A binder for this site on a small bacterial CPxCG-related zinc finger protein had to accommodate two kinds of chemistry. Cysteine-bearing loops and nearby valines offered a compact, largely nonpolar surface, while several arginines presented flexible, positively charged side chains that are costly to bury without polar partners. An antibody Fv was mutated against this surface, with each mutant compared with the parent sequence, meaning the best design up to that point. All structures and effects on binding were computed, not measured.

Target sequence: MADYRETQYGTYRCPVCGHRDGAEVRGDEPHALVVCSYCETPLEVWARGPDSVRFSVQVAEGSAAR

Starting Fv: VH: QVQLQESGPGLVKPSETLSLTCTVSGGSVSSISYSWGWIRQPPGKGLEWIGSIYNGAITNYNPSLKSRVTISVDTSKNQFSLKMNSMTAADTAVYYCARIDLNLVDSDGDPAVPAFDYWGQGTLVTVSS VL: QSALTQPPSVSGAPGQRVAISCTGSSANIGAGNDVHWYQQLPRTAPKLLIYGNNKRPSGVPDRFSGSQSGTSASLVITGLQPEDEADYFCQSFDDSTDAVVFGTGTKVTVL

A model of the two together, with the target as the first chain:
Amino acid sequence: MADYRETQYGTYRCPVCGHRDGAEVRGDEPHALVVCSYCETPLEVWARGPDSVRFSVQVAEGSAAR
Amino acid sequence: QVQLQESGPGLVKPSETLSLTCTVSGGSVSSISYSWGWIRQPPGKGLEWIGSIYNGAITNYNPSLKSRVTISVDTSKNQFSLKMNSMTAADTAVYYCARIDLNLVDSDGDPAVPAFDYWGQGTLVTVSS
Amino acid sequence: QSALTQPPSVSGAPGQRVAISCTGSSANIGAGNDVHWYQQLPRTAPKLLIYGNNKRPSGVPDRFSGSQSGTSASLVITGLQPEDEADYFCQSFDDSTDAVVFGTGTKVTVL
Repeated sequence: MADYRETQYGTYRCPVCGHRDGAEVRGDEPHALVVCSYCETPLEVWARGPDSVRFSVQVAEGSAAR
Repeated sequence: QVQLQESGPGLVKPSETLSLTCTVSGGSVSSISYSWGWIRQPPGKGLEWIGSIYNGAITNYNPSLKSRVTISVDTSKNQFSLKMNSMTAADTAVYYCARIDLNLVDSDGDPAVPAFDYWGQGTLVTVSS
Repeated sequence: QSALTQPPSVSGAPGQRVAISCTGSSANIGAGNDVHWYQQLPRTAPKLLIYGNNKRPSGVPDRFSGSQSGTSASLVITGLQPEDEADYFCQSFDDSTDAVVFGTGTKVTVL
């Protein structure tokens, strides 16, 4: 079980509206579910590697508003 | 191949509401891979983004126009529409509908800023008394 | 929300190279926001020519190329052809307004 110190912080661009935001992803969870802070699109984000500061992103499948 | 076609009145009186419809063929207005946008071009001038809609519900509007613009989708007709209130002479323009491909990426593999990969042929809207 | 600045016109003879600048600010191109380019032939709709600074959609000839540096971008046309006579618009995204922004447009004339 990864501890909290393996948390990564990264940034992403919402593919729907273009707005940039940041997210936190834990080392033991490959993907985080977030909501675009501007257009409210549900998104899935994940780190590209252990030292990456930029996250991969896609619209969350089966999405509903938070 | 996707095709987009604008329809609506070519003449609108000042203070009235413009209503335009874009009919999508060769693709689905409900696709999770695309957003749908409206752009206008005053005669002899440049392009202005009006707004976009994703998944029939998530809208983004140009802040300069937001107070008077509504974009919506009719999935049963495979169409999306623009409604713009309080038209003035300054709103005379060719209005285009266009598709945004959400899968386009930049050189770093990040989502590109919105890009309009297919456009309708445009419809001239004149605001005149 | 500011338009991106382009020269109003550029010209070249067939076979020559022309370049079109697109100047933005730290809120758009300078924020690391990519630039797209559109070609608008006379009396037609714009057509996506370059996206993601330098990528060509299928069907766009390789004589069209794009680049970005700092707060500016550039579209280069090599081997200029008569059919390249058109208006060209750059486009990016402005982080301060969260809005799509277009350039002022450049008319390319083939001499």

Numbering is sequential along each chain. Antibody residues are marked heavy or light, and unmarked residues belong to the target.

## Mutant 1

Mutation of I to Q at heavy position 58 and F to S at light position 93 was predicted to weaken binding. The glutamine kept the isoleucine's contact with T41 but not C39, and the serine did not replace the ring's packing against C17 and G18. Reduced nonpolar coverage of the cysteine loops was a plausible cause.

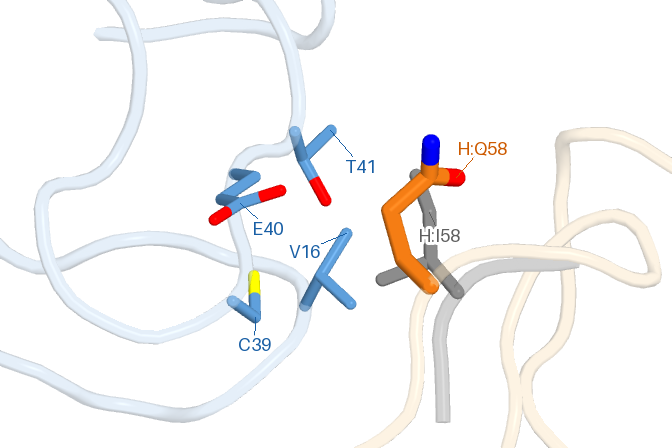
I to Q at heavy position 58, with the old side chain in gray, the new one in orange and target V16, C39, E40 and T41 in blue. The close-ups each come from a single predicted structure, whose polar contacts are dashed; the text follows the consensus of the predictions, so the two can differ.

## Mutant 2

Changing D to A at heavy position 108 left predicted binding about the same. Alanine gave up the salt bridge and packing with R54 but retained the backbone hydrogen bond to R48. The carboxylate appeared dispensable, perhaps because heavy D110 also paired with R54.

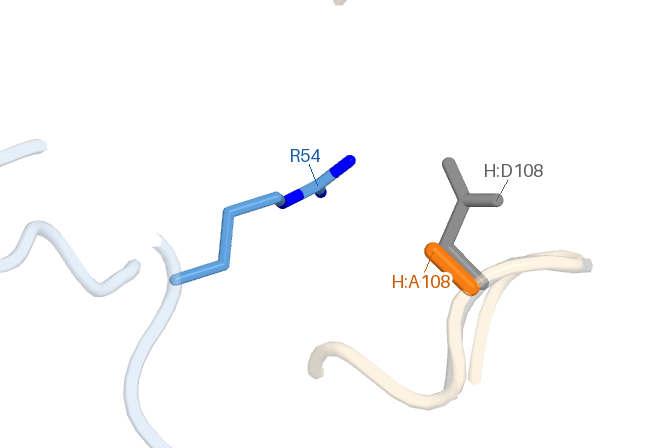
D to A at heavy position 108, beside target R54.

## Mutant 3

Together, S to R at heavy position 35 and L to F at heavy position 102 produced a large predicted loss. The leucine had rested against V16, which the serine only grazed. Two larger side chains may have crowded this spot, but the complex could not be modelled reliably.

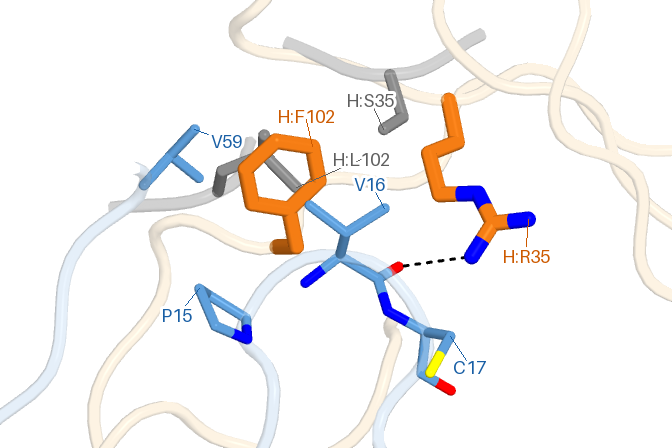
S to R at heavy position 35 and L to F at heavy position 102, with target P15, V16, C17 and V59.

## Mutant 4

With P to D at heavy position 111 and A to W at light position 31, the Fv was predicted to bind more weakly. The proline's packing against P15 and V57 and its backbone hydrogen bond to R13 gave way to a salt bridge with R54, while heavy D108 lost its own bridge to that arginine. The tryptophan lay against R20, but backbone hydrogen bonds to R20 from light positions 31 and 32 disappeared. Either exchange could have been unfavorable.

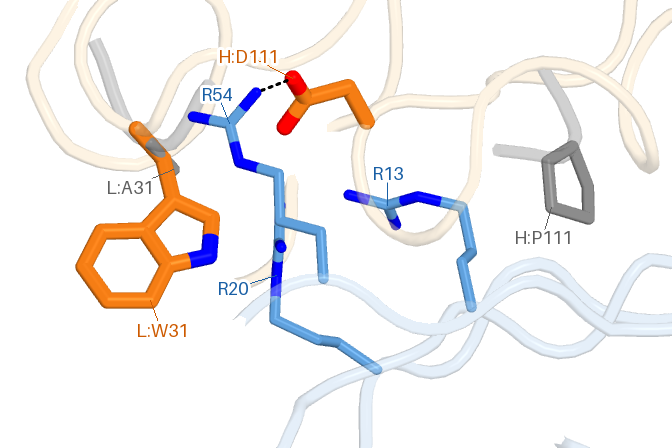
P to D at heavy position 111 and A to W at light position 31 near target R13, R20 and R54, with the parent overlaid on the new pose.

## Mutant 5

Mutation of V to L at heavy position 113 was predicted to strengthen binding. The longer side chain stayed against R13 and also reached G18, and light D95 formed a salt bridge with R13. Glycine leaves its backbone accessible, and closer packing there, with the new charge pair, may have outweighed the loss of backbone hydrogen bonds to R13, R20 and R48. This mutant became the parent sequence.

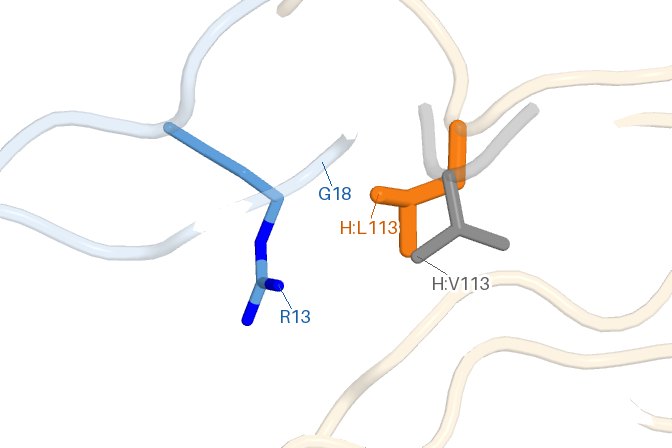
V to L at heavy position 113, with target R13 and G18.

## Mutant 6

The combination of D to I at light position 95 and D to N at light position 98 was predicted to weaken binding greatly. Light D95 had paired with R13 and R20, while light D98 had hydrogen-bonded to H19 and contacted Y38. Removing both charges may have mattered, but no dependable model of the complex emerged to show how.

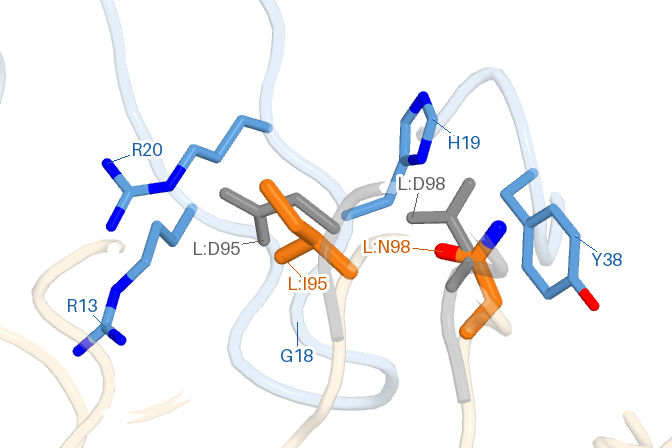
D to I at light position 95 and D to N at light position 98, with target R13, H19, R20 and Y38.

## Mutant 7

A mutant carrying S to E at heavy position 35 and N to L at light position 33 was predicted to bind much more weakly. Its placement on the target was uncertain. On chemical grounds, leucine could not preserve the asparagine's hydrogen bond to R13, and glutamate may have been too large or too polar beside V16.

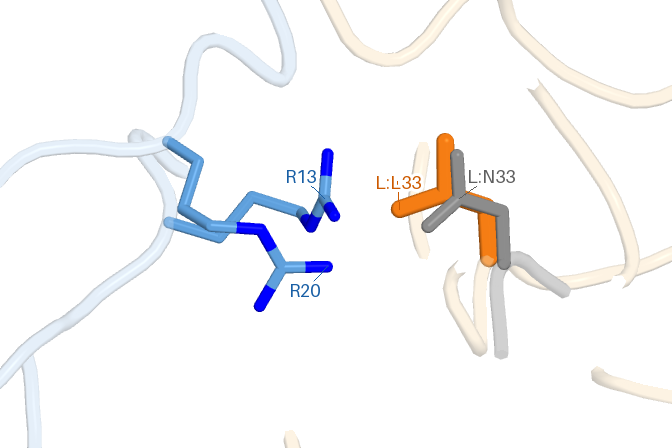
N to L at light position 33 near target R13 and R20, with the mutant overlaid on the parent's pose.

## Mutant 8

Introducing Y to F at heavy position 54 and N to D at heavy position 60 had little predicted effect. Phenylalanine preserved the contacts with V16 and V59 and added T41, while aspartate met C17 as asparagine had. The tyrosine hydroxyl therefore seemed unnecessary.

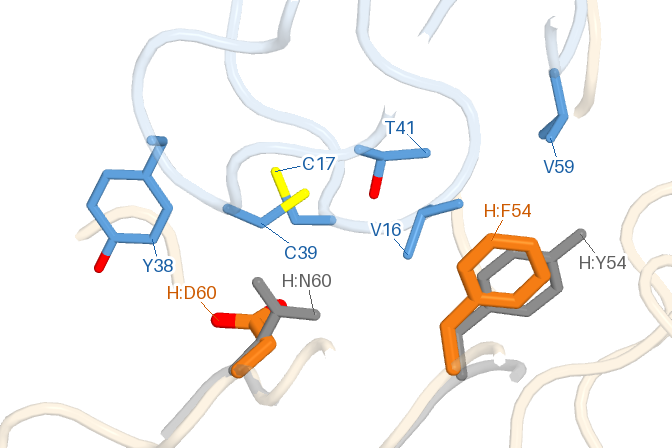
Y to F at heavy position 54 and N to D at heavy position 60, with target V16, C17, T41 and V59.

## Mutant 9

Mutation of F to W at light position 93 and D to Y at light position 98 gave neither a predicted gain nor a loss. Tryptophan touched C17 but not G18, and tyrosine maintained the interactions with H19 and Y38. The Fv shifted, gaining backbone hydrogen bonds to R48 while heavy N60 left C17, and these changes may have offset one another.

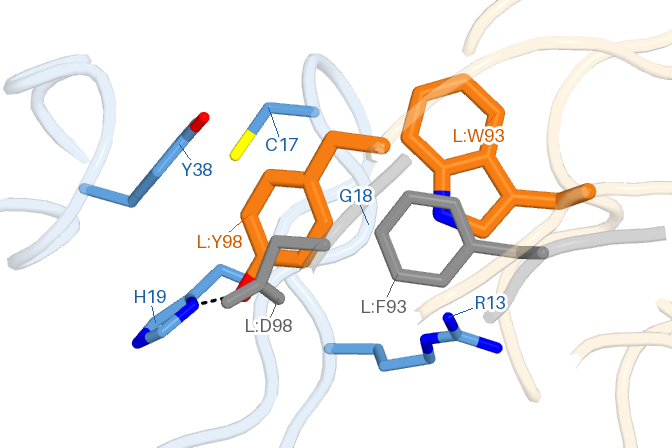
F to W at light position 93 and D to Y at light position 98, with target C17, G18, H19 and Y38.

## Mutant 10

Pairing D to N at light position 95 with D to E at light position 98 led to a predicted loss. Glutamate preserved the contacts with H19 and Y38, whereas asparagine lost the salt bridges to R13 and R20. Light N33 also lost its hydrogen bond to R13, which instead engaged heavy D106 and the backbone of heavy P111. This rearrangement may have been unfavorable, although neither mutation was tested alone.

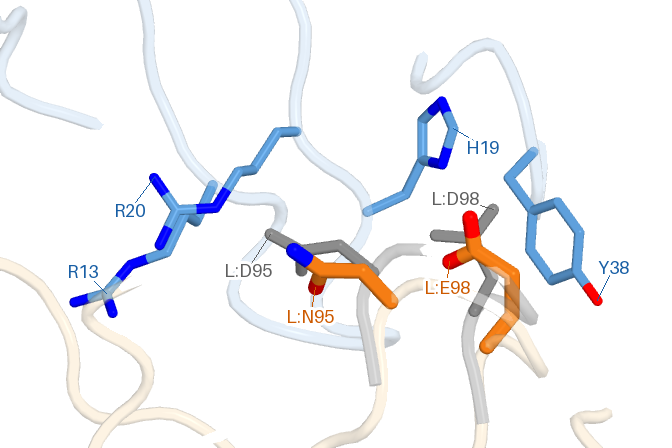
D to N at light position 95 and D to E at light position 98, with target R13, H19, R20 and Y38.

## Mutant 11

With P to F at heavy position 114 and N to D at light position 33, the Fv was predicted to bind more tightly. The proline had only brushed V16, whereas phenylalanine settled against C17. Aspartate, similar in shape to asparagine, turned a hydrogen bond with R13 into a salt bridge. Elsewhere, heavy N60 gained a hydrogen bond to the V16 backbone, and light F93 loosened from C17 and G18. Both nonpolar burial and charge pairing may have contributed, and both mutations were carried forward.

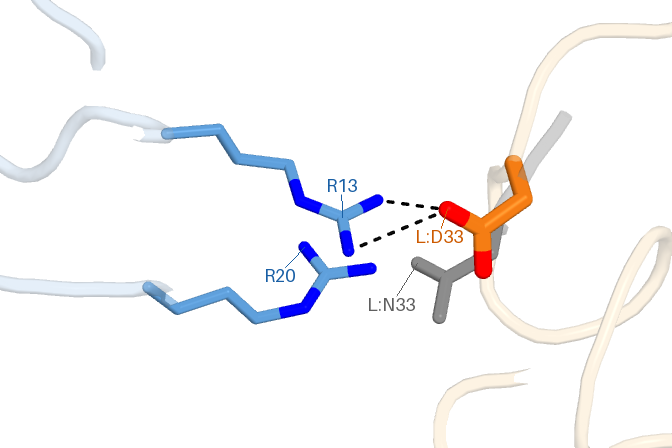
N to D at light position 33, with target R13 and R20.

## Mutant 12

Changing I to L at heavy position 58 and P to F at heavy position 111 caused a large predicted loss. Leucine kept T41 but lost C39, and heavy N60 lost its hydrogen bond to V16. Phenylalanine retained P15 and V57 and added Q58, so the contacts hardly explained the size of the effect. Losing proline's restraint on the loop was one possibility.

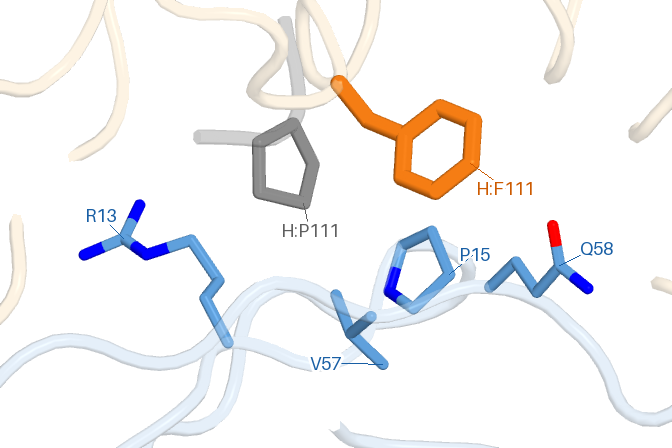
P to F at heavy position 111, with target R13, P15, V57 and Q58.

## Mutant 13

The mutations I to L at heavy position 32 and D to H at light position 98 yielded a predicted gain. The aspartate had by then only marginal contact with Y38. Histidine lay against C17, H19 and Y38 and hydrogen-bonded to the C17 backbone, and light D33 gained a salt bridge with R20. Because the leucine largely withdrew from E61, the polar histidine ring seemed the likelier contributor, although it was not isolated. Both mutations entered the parent sequence.

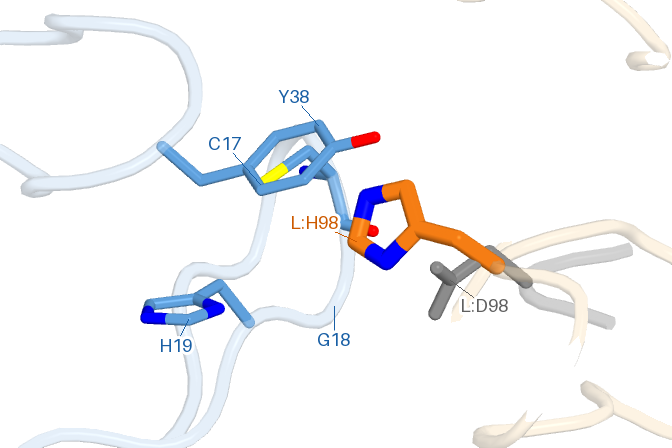
D to H at light position 98, with target C17, G18, H19 and Y38.

## Mutant 14

Combining P to I at heavy position 111 with F to L at light position 93 was predicted to weaken binding. Isoleucine held P15 but not V57, and leucine only skimmed G18, where the ring had packed. Heavy Y54, N60 and L102 also lost contact with T41, C17 and V16, respectively, suggesting a generally looser fit.

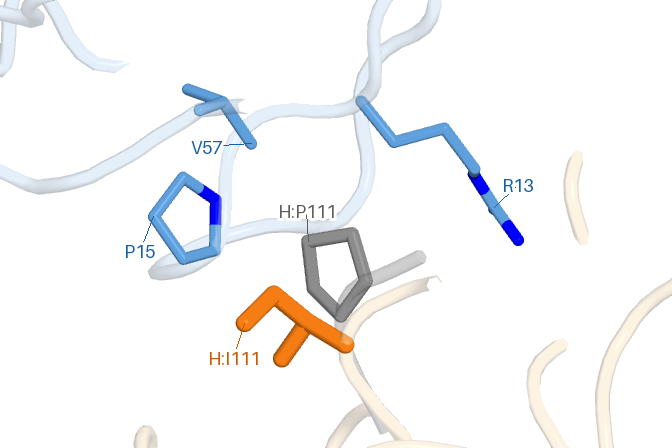
P to I at heavy position 111, with target R13, P15 and V57.

## Mutant 15

Mutation of D to L at heavy position 108 was predicted to be roughly neutral. Leucine replaced the salt bridge to R54 with packing against the same residue, and the backbone hydrogen bond to R48 persisted. As with alanine, the position did not appear to need a charge.

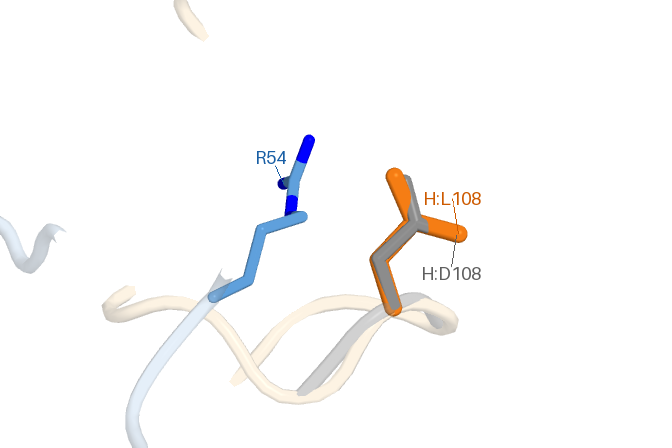
D to L at heavy position 108, beside target R54.

## Mutant 16

With Y to W at heavy position 54 and D to K at light position 95, predicted binding was essentially unchanged. Tryptophan added P42 to the contacts with V16, T41 and V59. Lysine forfeited the salt bridges to R13 and R20, but the backbones of light A31 and G32 engaged R13. Either these additions compensated for the charge reversal, or light D95 mattered less than mutants 6 and 10 had suggested.

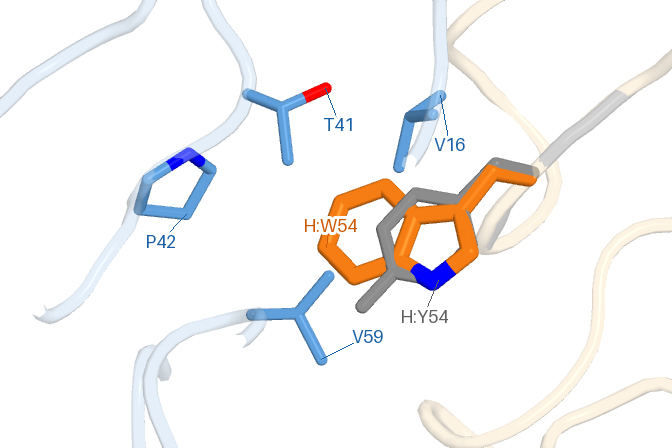
Y to W at heavy position 54, with target V16, T41, P42 and V59.

## Mutant 17

Changing D to Q at heavy position 110 and G to E at light position 32 made little difference to predicted binding. Glutamine lost the salt bridges to R48 and R54 but lay against R54 and hydrogen-bonded to the F55 backbone. The glutamate, replacing a glycine near R20, paired with R54 and may have taken over part of the aspartate's role.

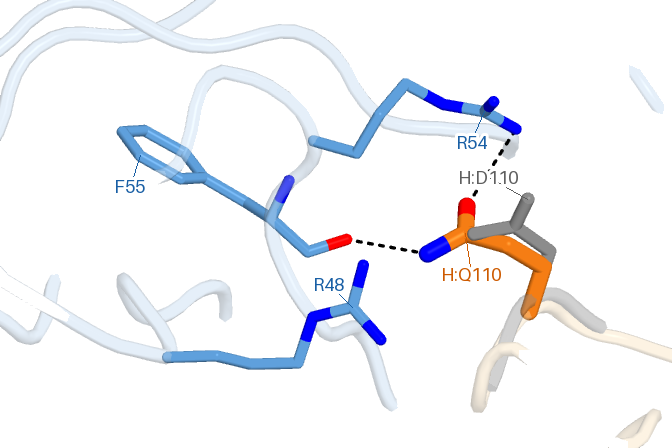
D to Q at heavy position 110, with target R48, R54 and F55.

## Mutant 18

A mutant with F to L at light position 93 and H to R at light position 98 was predicted to bind about as tightly as the parent sequence. Leucine made only glancing contact with G18. Arginine gave up the histidine's interactions with C17 but hydrogen-bonded to H19 and stayed against Y38, which apparently sufficed.

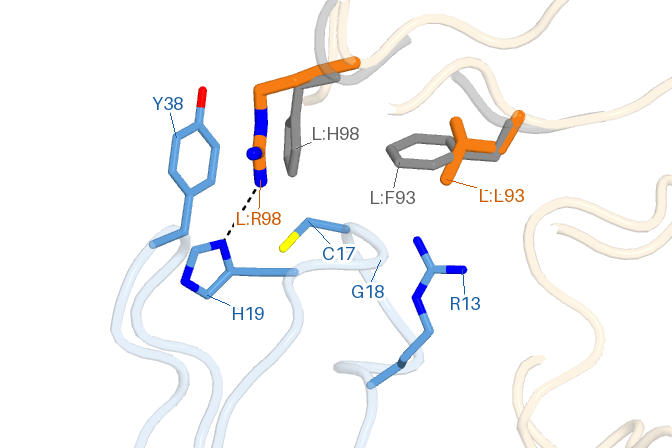
F to L at light position 93 and H to R at light position 98, with target C17, G18, H19 and Y38.

## Final design and site preferences

Mutant 13 was the best design overall and was predicted to bind far more tightly than the starting Fv. It had acquired heavy L32, L113 and F114 and light D33 and H98, and its interface was modelled with confidence.

Final Fv: VH: QVQLQESGPGLVKPSETLSLTCTVSGGSVSSLSYSWGWIRQPPGKGLEWIGSIYNGAITNYNPSLKSRVTISVDTSKNQFSLKMNSMTAADTAVYYCARIDLNLVDSDGDPALFAFDYWGQGTLVTVSS VL: QSALTQPPSVSGAPGQRVAISCTGSSANIGAGDDVHWYQQLPRTAPKLLIYGNNKRPSGVPDRFSGSQSGTSASLVITGLQPEDEADYFCQSFDDSTHAVVFGTGTKVTVL

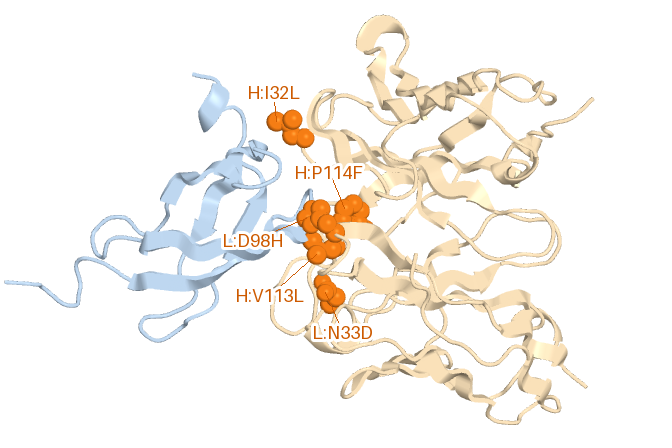
The final complex, with the target in pale blue, the Fv in pale orange and side chains that differ from the start as orange spheres.

The predictions favored nonpolar coverage of the cysteine loops and their surroundings: heavy L113 against R13, P15 and G18, heavy F114 against C17, heavy I58 against C39 and T41, and heavy L102 against V16. Heavy P111 covered P15 and V57, and heavy position 54 accepted each aromatic ring tried. At light position 98, histidine was retained, although other side chains able to hydrogen-bond and reach Y38 were tolerated.

Around the arginines, the predictions favored acidic partners, with light D33 and D95 facing R13 and R20 and heavy D110 facing R48 and R54. Not every salt bridge was needed: the charge at heavy position 108 was dispensable, and those at heavy position 110 and light position 95 could be lost when new contacts formed. The changes to avoid, each seen only in paired mutations, were replacing heavy P111 or I58, placing a large charged residue at heavy position 35, and removing polar partners of R13 and R20 without adequate compensation.